How does a binder grip a surface made largely of beta strands? The site here, on a cation transporter from Gammaproteobacteria, mixes threonines and small hydrophobic patches with charged side chains and exposed backbone. A nanobody has to cover the greasy parts while giving the polar groups partners as good as the water they lose.

The target sequence: MNKEPSSPCACSGGNGQQTACASEQASTETTVFHVSNMDCRNEEALVRRTLEGMPGVERLLFDLPQRLLTISHREVSADALEQALNSVGMKAQAFRD

The starting nanobody: QVQLQESGGGVVGPGGSLRLACAFSGRTFLIAAIAWFRQTPGEERDFVAAIDLPFGDISYGDFVEGRFTITRDNAKNTVNLQMNFLKPEDTADYYCAARLLQRPEGEYSYWGQGTQVTVSS

Predicted structure:
């Protein structure tokens, strides 16, 4: 599969000010999980505690009606995130192309 | 499969404005970011602007200098690029591109066919 064309930096920073992508470290990825048994605030709180304790997890976005969890992360793999979620009893499956 | 289609290109005088739109369709739930690039024949593509769809982070290429604004219209599955104070140097083919989930920032898998912007003196 051919690599995507990319510009030098497309990370956040608006108007090009903070264009130092990941401070020359691994680039940020976005992963979305369907978490079939995450249906209330108690499960959301458990997931938040679990993931916020992991180095490399940057941001979390919850959509409880659709049981979706969106994670911005770097230097931690989607597989590691999935394993952490499963270890606390969440049935998480990542969307993959 | 994700499909991208640009519109809104045209010819304007210096200092004018244009609004480009990137309509995305297909498996849009896989899109992590939409970006705009531009290209003059014989040159490499230049990064113009990007918006992260889940988190809303926005970035611009240095040459933009506050003249362009990228926005998202969730109801229409479009990302727009408002271009103001256009200069002859902005003349190029403008492409939108999509980065998928689990791809590093800066890597774009799907591209539109482009829309021409011409700023004539």
């Amino acid at each position: 599969m051919n690599k995507e064309p990319s510009s030098p930096c497309a990370c956040s920073g608006g108007n090009g000010q903070q264009t130092a992508c990941a401070s020359e470290q691994a680039s940020t990825e976005t992963t979305v999980f369907h978490v079939s048994n995450m249906d209330c605030r108690n499960e959301e709180a458990l997931v938040r505690r679990t993931l916020e304790g992991m180095p490399g997890v940057e941001r979390l976005l919850f959509d409880l009606p659709q049981r979706l969890l969106t994670i911005s992360h770097r230097e931690v793999s989607a597989d590691a995130l999935e394993q952490a979620l499963n270890s606390v009893g969440m049935k998480a499956q990542a969307f993959r192309d | 499969q994700v499909q991208l289609q640009e519109s809104g290109g045209g010819v304007v005088g210096p200092g004018g404005s244009l609004r480009l739109a990137c309509a995305f369709s297909g498996r849009t739930f896989l899109i992590a970011a939409i970006a705009w690039f531009r290209q003059t024949p014989g040159e490499e593509r230049d990064f113009v602007a990007a918006i992260d769809l889940p988190f809303g982070d926005i970035s611009y290429g240095d040459f933009v200098e506050g003249r362009f604004t990228i926005t998202r219209d969730n109801a229409k599955n479009t990302v727009n690029l408002q271009m103001n104070f256009l200069k002859p140097e902005d003349t190029a083919d403008y492409y939108c591109a999509a980065r998928l989930l689990q791809r590093p920032e800066g890597e774009y898998s799907y591209w539109g066919q482009g829309t021409q912007v011409t700023v004539s003196s």

All structures and binding effects described here come from prediction, not measurement. Numbering runs sequentially along each chain, without an antibody scheme.

At the outset, the nanobody's CDR1 forms a salt bridge from Arg27 to target Asp97. CDR2 lays Phe55 across the strands and pairs Asp57 with target Arg59. In CDR3, Gln102 and Glu105 make backbone hydrogen bonds with target Thr30 and Thr28, respectively. Each round applies a script's choice of swaps to the running best, initially this design.

What happens when CDR2 changes aspartate 52 to glutamate? The aspartate only grazes target Thr30.

Prediction: The swap is strongly deleterious, and the model cannot place the nanobody reliably. The charge is unchanged, so the extra length may be the problem.

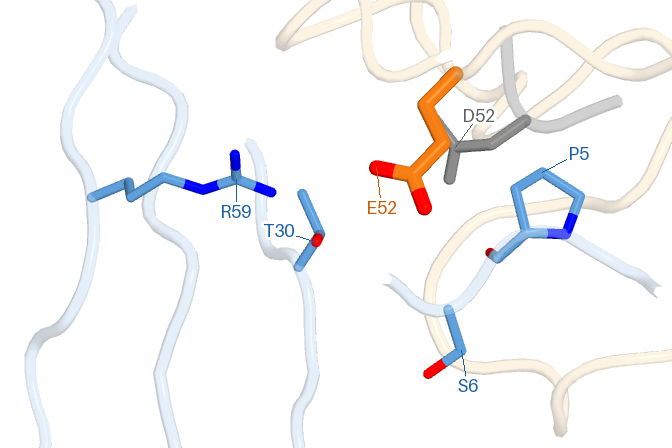
Aspartate 52 to glutamate near target Thr30 and Arg59, with the old side chain gray, the new one orange and target residues blue, as in all close-ups. Here and below, any dashes link polar atoms that lie close in one sampled model; the text counts only contacts that most of the models share.

How about arginine 99 to valine, in CDR3? This arginine also just brushes target Thr30.

Prediction: The variant is far less likely to bind, by the model, and has no dependable pose. So faint a contact cannot explain that; the arginine may support the loop's shape.

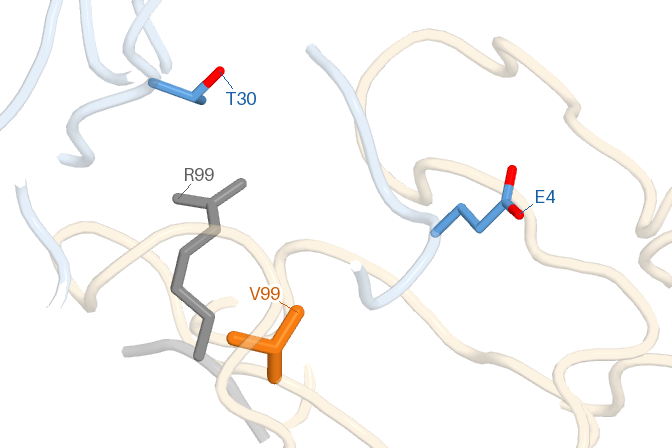
Arginine 99 to valine, with target Glu4 and Thr30.

What does isoleucine 58 to phenylalanine do? This CDR2 residue has no lasting contact with the target.

Prediction: It badly underperforms in silico, with no convincing complex. A bulky ring might disturb CDR2 from within.

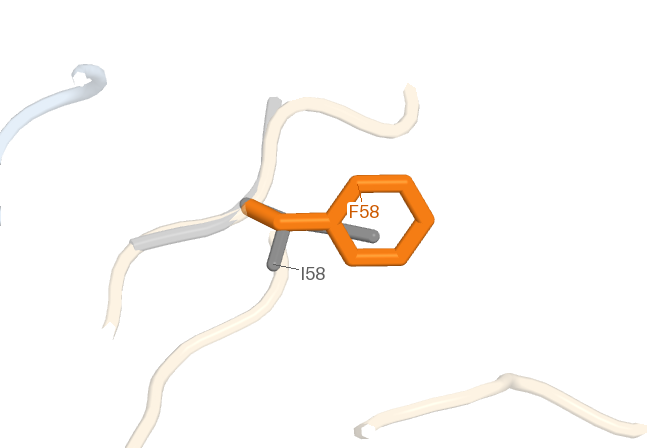
Isoleucine 58 to phenylalanine, overlaid on the earlier pose, with no target residue close enough to draw.

What comes of pairing proline 54 to phenylalanine with glutamate 105 to arginine? The CDR2 proline rests on target Thr70, while the CDR3 glutamate lies against target Thr28 and bonds to its backbone.

Prediction: The pair is expected to strengthen binding and becomes the running best. In a shifted pose, Phe54 covers target Val32 as well as Thr70, plausibly burying more nonpolar surface. Arg105 keeps the Thr28 contacts and reaches target Glu4 and Pro5. This round alone cannot divide the credit.

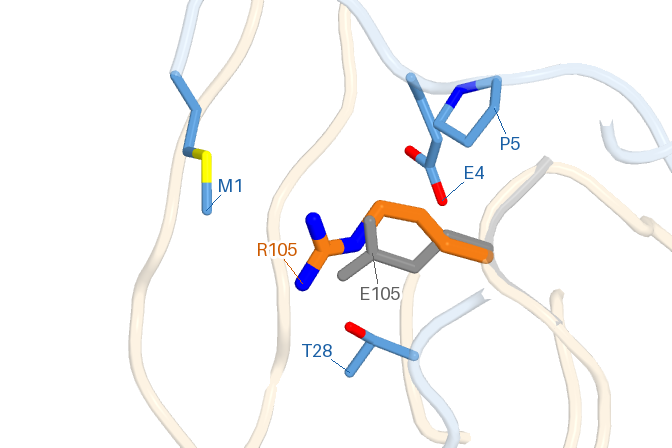
Glutamate 105 to arginine near target Glu4, Pro5 and Thr28, with the old binder laid onto the new pose.

What of isoleucine 58 to valine plus glutamate 107 to methionine, in CDR2 and CDR3? Neither original residue steadily touches the target.

Prediction: The combination is harmful in the model. The pose moves, yet both new side chains stay off the target, so contacts offer no explanation.

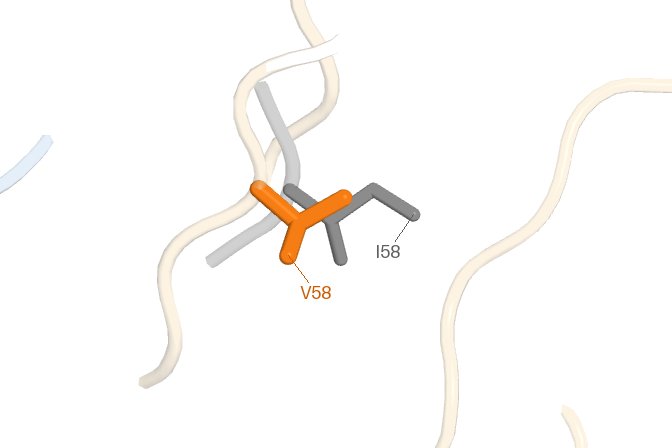
Isoleucine 58 to valine, with no target residue within drawing range.

How does aspartate 52 to asparagine fare? It removes the charge from a side chain at the fringe of target Thr30.

Prediction: It underperforms in silico. Asn52 hydrogen-bonds to Thr30, and the binder's Ala32 and Phe54 settle against that threonine as the pose shifts. Taken with the glutamate result, this suggests the position needs both short reach and negative charge.

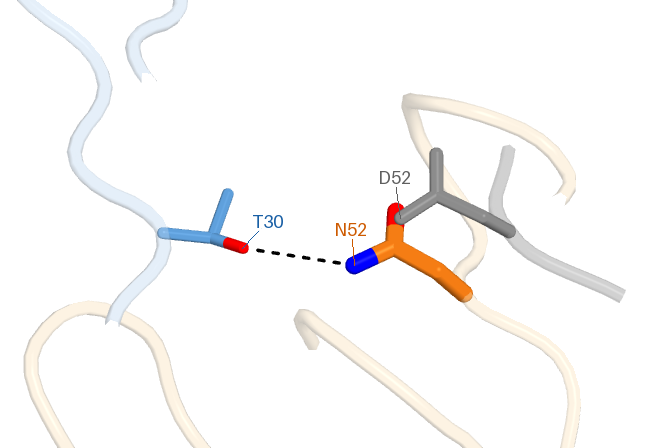
Aspartate 52 to asparagine, beside target Thr30.

What follows from leucine 30 to histidine with phenylalanine 54 to leucine? The CDR1 leucine leans on target Asp97, and the phenylalanine on target Val32 and Thr70.

Prediction: Modelled binding weakens sharply, and no trustworthy pose emerges. Losing the ring could be responsible, but so could the more polar histidine.

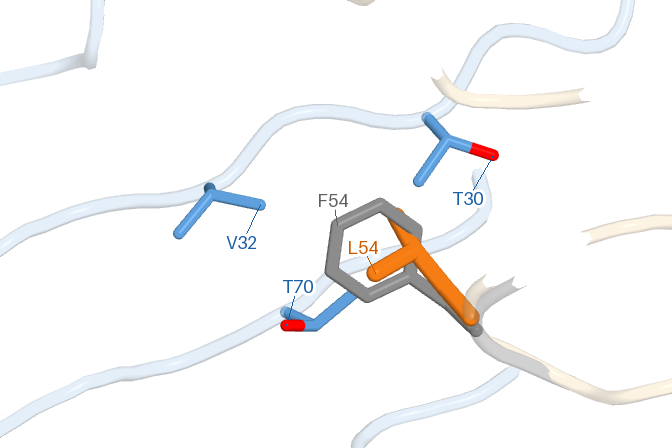
Phenylalanine 54 to leucine, with target Thr30, Val32 and Thr70.

What is the effect of tyrosine 108 to arginine? In the running best, this CDR3 tyrosine hydrogen-bonds to target Glu4.

Prediction: The swap is computed to be very harmful, leaving the docking unresolved. Arginine could in principle pair with glutamate, but the aromatic ring may be needed to brace the loop.

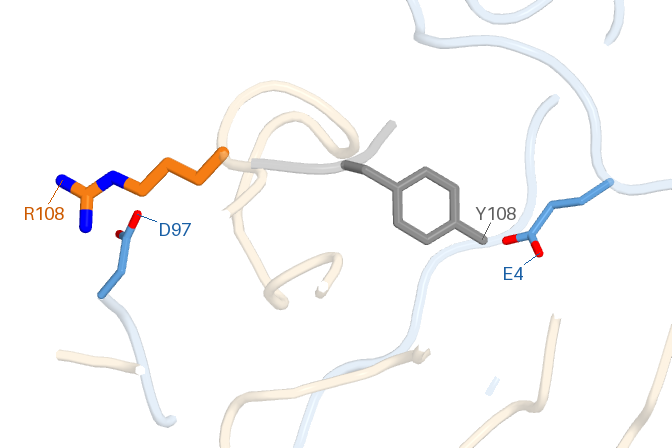
Tyrosine 108 to arginine, overlaid on the earlier pose, with target Glu4 and Asp97.

And isoleucine 58 to leucine with serine 59 to arginine, both in CDR2? The isoleucine makes no steady contact, and the serine skims target Asn2, Lys3 and Glu4.

Prediction: The pair is neutral in silico, so the running best stays. Leu58 remains off the target, while the new arginine forms a salt bridge with target Glu4. The pose shifts, bringing framework Phe37 and Phe47 onto the target's N-terminal stretch and taking the binder's Arg105 off Glu4. Gains and losses may cancel.

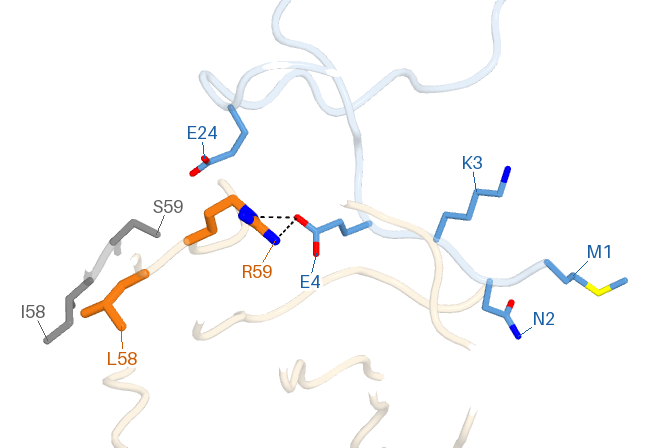
Serine 59 to arginine and isoleucine 58 to leucine, with target Asn2, Lys3 and Glu4.

What about arginine 105 to glutamate, restoring the original residue? The arginine touches target Glu4, Pro5 and Thr28, and bonds to the Thr28 backbone.

Prediction: This outperforms the running best in silico and replaces it. Glu105 keeps only the Thr28 contacts, so arginine's extra reach was apparently no asset. Phe54 is now the sole change from the start, which credits it with the earlier gain.

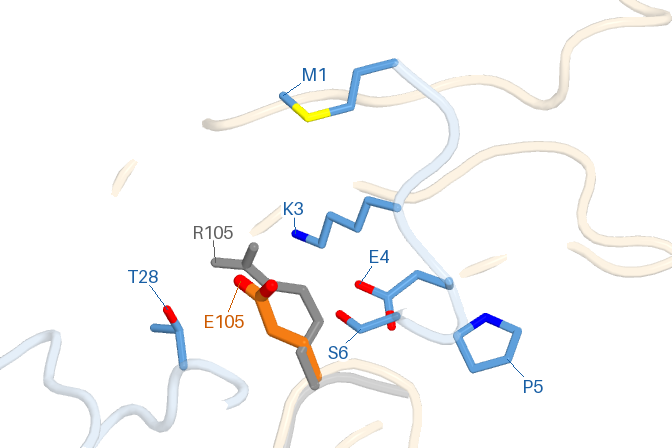
Arginine 105 to glutamate, with target Glu4, Pro5 and Thr28.

Where does arginine 99 to isoleucine lead? The arginine now sits at the edge of target Thr28 and Thr30.

Prediction: Binding is expected to weaken greatly, and the model finds no credible arrangement. As with valine, a branched hydrophobe seems unable to replace a long, charged side chain here.

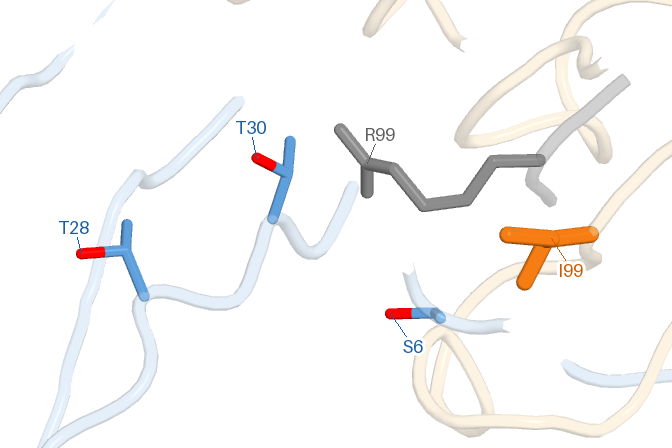
Arginine 99 to isoleucine, with target Ser6, Thr28 and Thr30.

How do phenylalanine 55 to arginine and arginine 99 to tyrosine work together? The phenylalanine lies over target Arg59, Leu61, Thr70, Ile71 and Ser72, while the arginine hardly meets Thr28 and Thr30.

Prediction: They are severely deleterious, with no settled pose. Either could be the cause: one puts positive charge beside target Arg59, and the other removes an arginine that has resisted replacement.

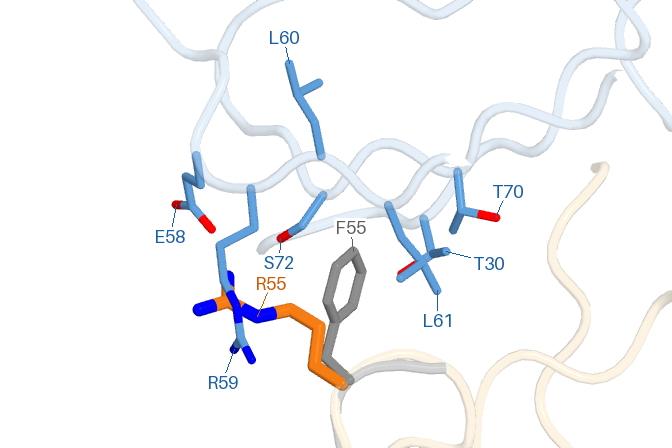
Phenylalanine 55 to arginine, overlaid on the earlier pose, with target Arg59, Leu61, Thr70 and Ser72.

What does CDR3 make of proline 104 to histidine? The proline lightly touches target Ser27, Thr28 and Glu29.

Prediction: The variant is less likely to bind, by the model. Yet His104 contacts target Ser27 and Glu29, hydrogen-bonding to the former's backbone and to the latter, and Phe54 gains target Thr30. Proline's rigidity may be worth more than these additions.

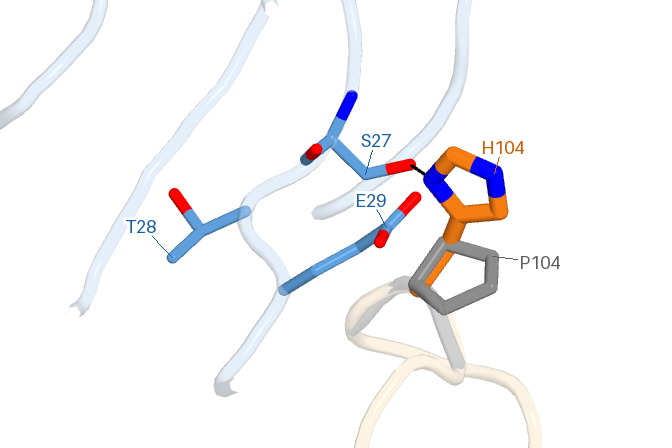
Proline 104 to histidine, with target Ser27, Thr28 and Glu29.

What if the swap is phenylalanine 55 to glutamine? The ring spans the target patch around Leu61 and Thr70.

Prediction: The variant underperforms by a wide margin, and its computed position is unreliable. A flexible amide probably cannot cover this patch as a flat, nonpolar ring does.

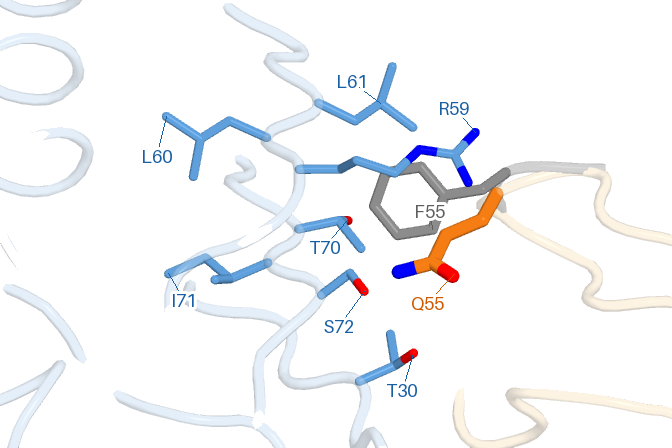
Phenylalanine 55 to glutamine, overlaid on the earlier pose, with target Arg59, Leu61, Thr70, Ile71 and Ser72.

Next door, what results from phenylalanine 54 to isoleucine? This ring sits against target Val32 and Thr70.

Prediction: The swap is highly harmful in silico, and no clear binding mode appears. Hydrophobicity alone seems insufficient; the shape of the side chain likely matters, consistent with the leucine variant.

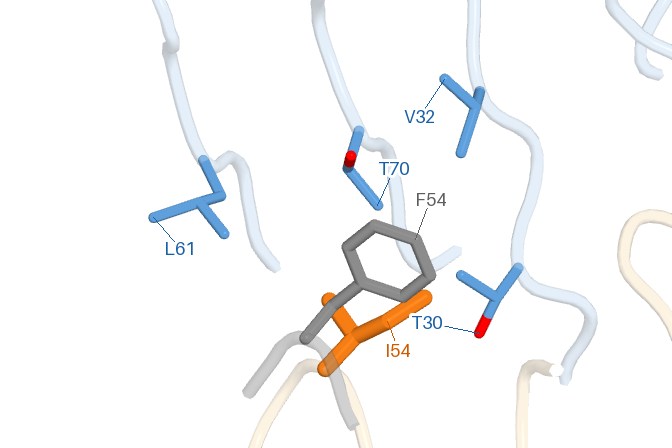
Phenylalanine 54 to isoleucine, with target Val32, Leu61 and Thr70.

How does CDR3 respond to proline 104 to methionine with glycine 106 to serine? The proline skirts target Ser27 through Glu29, and the glycine grazes target Glu4.

Prediction: The pair is expected to weaken binding considerably. Met104 meets target Ser27, and Ser106 has no steady partner. As the pose shifts, Phe54 gains target Thr30, but the binder's Arg27 loses its salt bridge to Asp97. Both swaps alter backbone preferences and may reshape the loop.

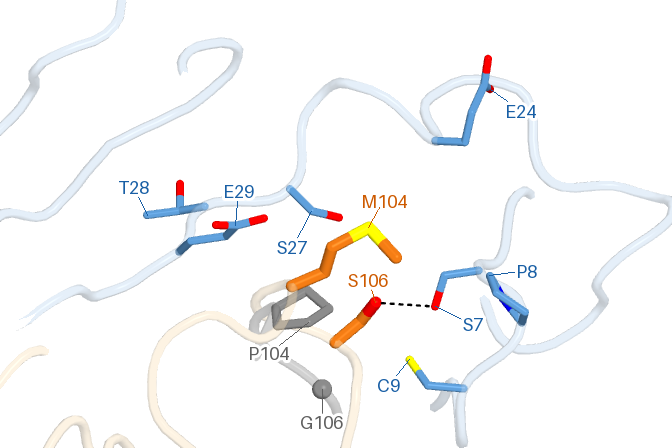
Proline 104 to methionine and glycine 106 to serine, with target Ser27, Thr28 and Glu29.

What about leucine 101 to methionine? This CDR3 leucine nestles against target Thr30 and Val32.

Prediction: The model finds it strongly deleterious. Met101 keeps target Val32 but trades Thr30 for Phe95 and Arg96. Phe54 picks up target Thr30, while Phe55 loses target Ile71 and the bridge from Arg27 to target Asp97 breaks. The longer, unbranched chain seems to unsettle its surroundings.

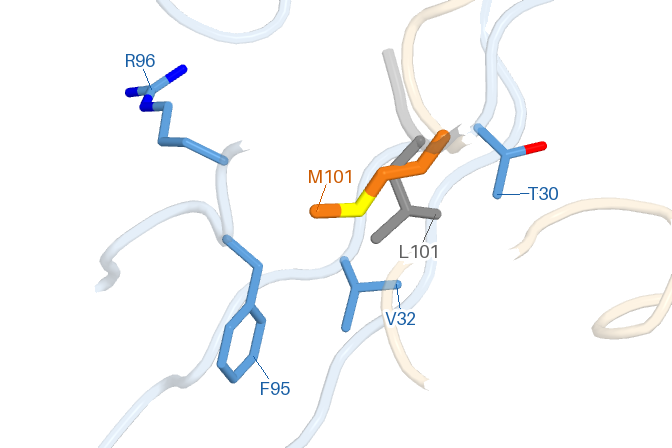
Leucine 101 to methionine, with target Thr30, Val32, Phe95 and Arg96.

And when serine 59 to lysine accompanies leucine 101 to methionine? The serine now has no steady contact, and the leucine touches target Thr30 and Val32.

Prediction: This variant is much less likely to bind, by the model. Lys59 only brushes target Glu4, and Met101 lies on target Val32 and Phe95. The pose shifts, Phe54 again gains target Thr30, and the Asp97 salt bridge is again lost. Methionine alone does similar damage, making it the likely cause.

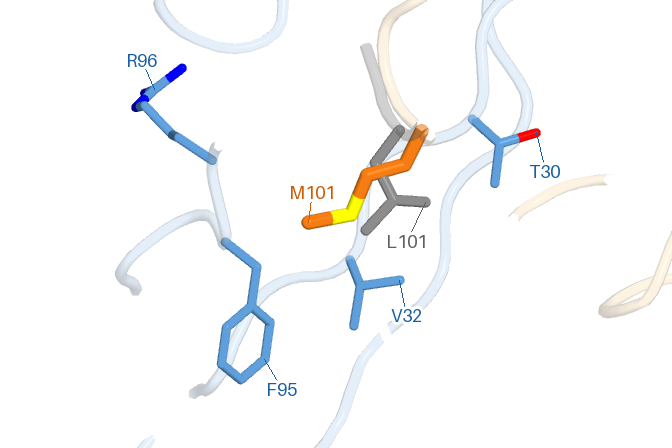
Leucine 101 to methionine in the double variant, with target Thr30, Val32, Phe95 and Arg96.

The overall best carries a single swap, proline 54 to phenylalanine. It far outperforms the start in silico, although its predicted interface is only moderately confident.

The final sequence: QVQLQESGGGVVGPGGSLRLACAFSGRTFLIAAIAWFRQTPGEERDFVAAIDLFFGDISYGDFVEGRFTITRDNAKNTVNLQMNFLKPEDTADYYCAARLLQRPEGEYSYWGQGTQVTVSS

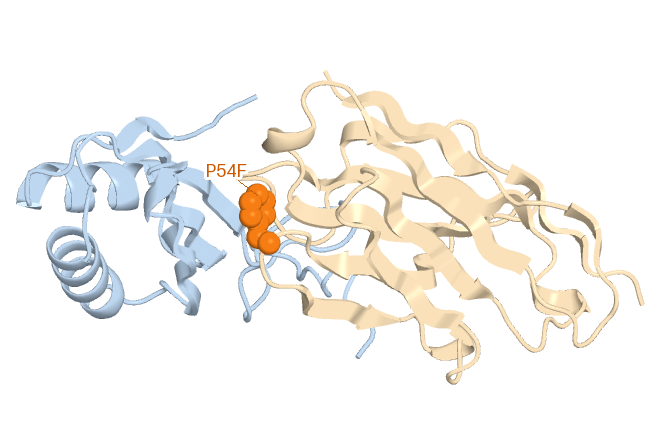
The final complex, with the target pale blue, the binder pale orange and the side chain that differs from the start as orange spheres.

For this target, the predictions favor neighboring aromatic rings in CDR2: Phe54 over target Val32 and Thr70, and Phe55 over the patch around target Leu61. In CDR3, they favor leucine at 101 against target Thr30 and Val32, and glutamate over arginine at 105. The best model also retains the backbone bonds from Gln102 and Glu105 to the target's strand, and the salt bridges from Arg27 to target Asp97 and from Asp57 to target Arg59, though Gln102, Arg27 and Asp57 are never swapped.

The predictions also favor keeping the binder's Asp52, Arg99, Pro104 and Tyr108, perhaps for loop shape more than contact. They argue against branched aliphatic replacements at 54, polar ones at 55, a bulky ring at 58 and methionine at 101. Extra contacts with the target's N-terminus or Thr30 are not, by themselves, a sign of better predicted binding.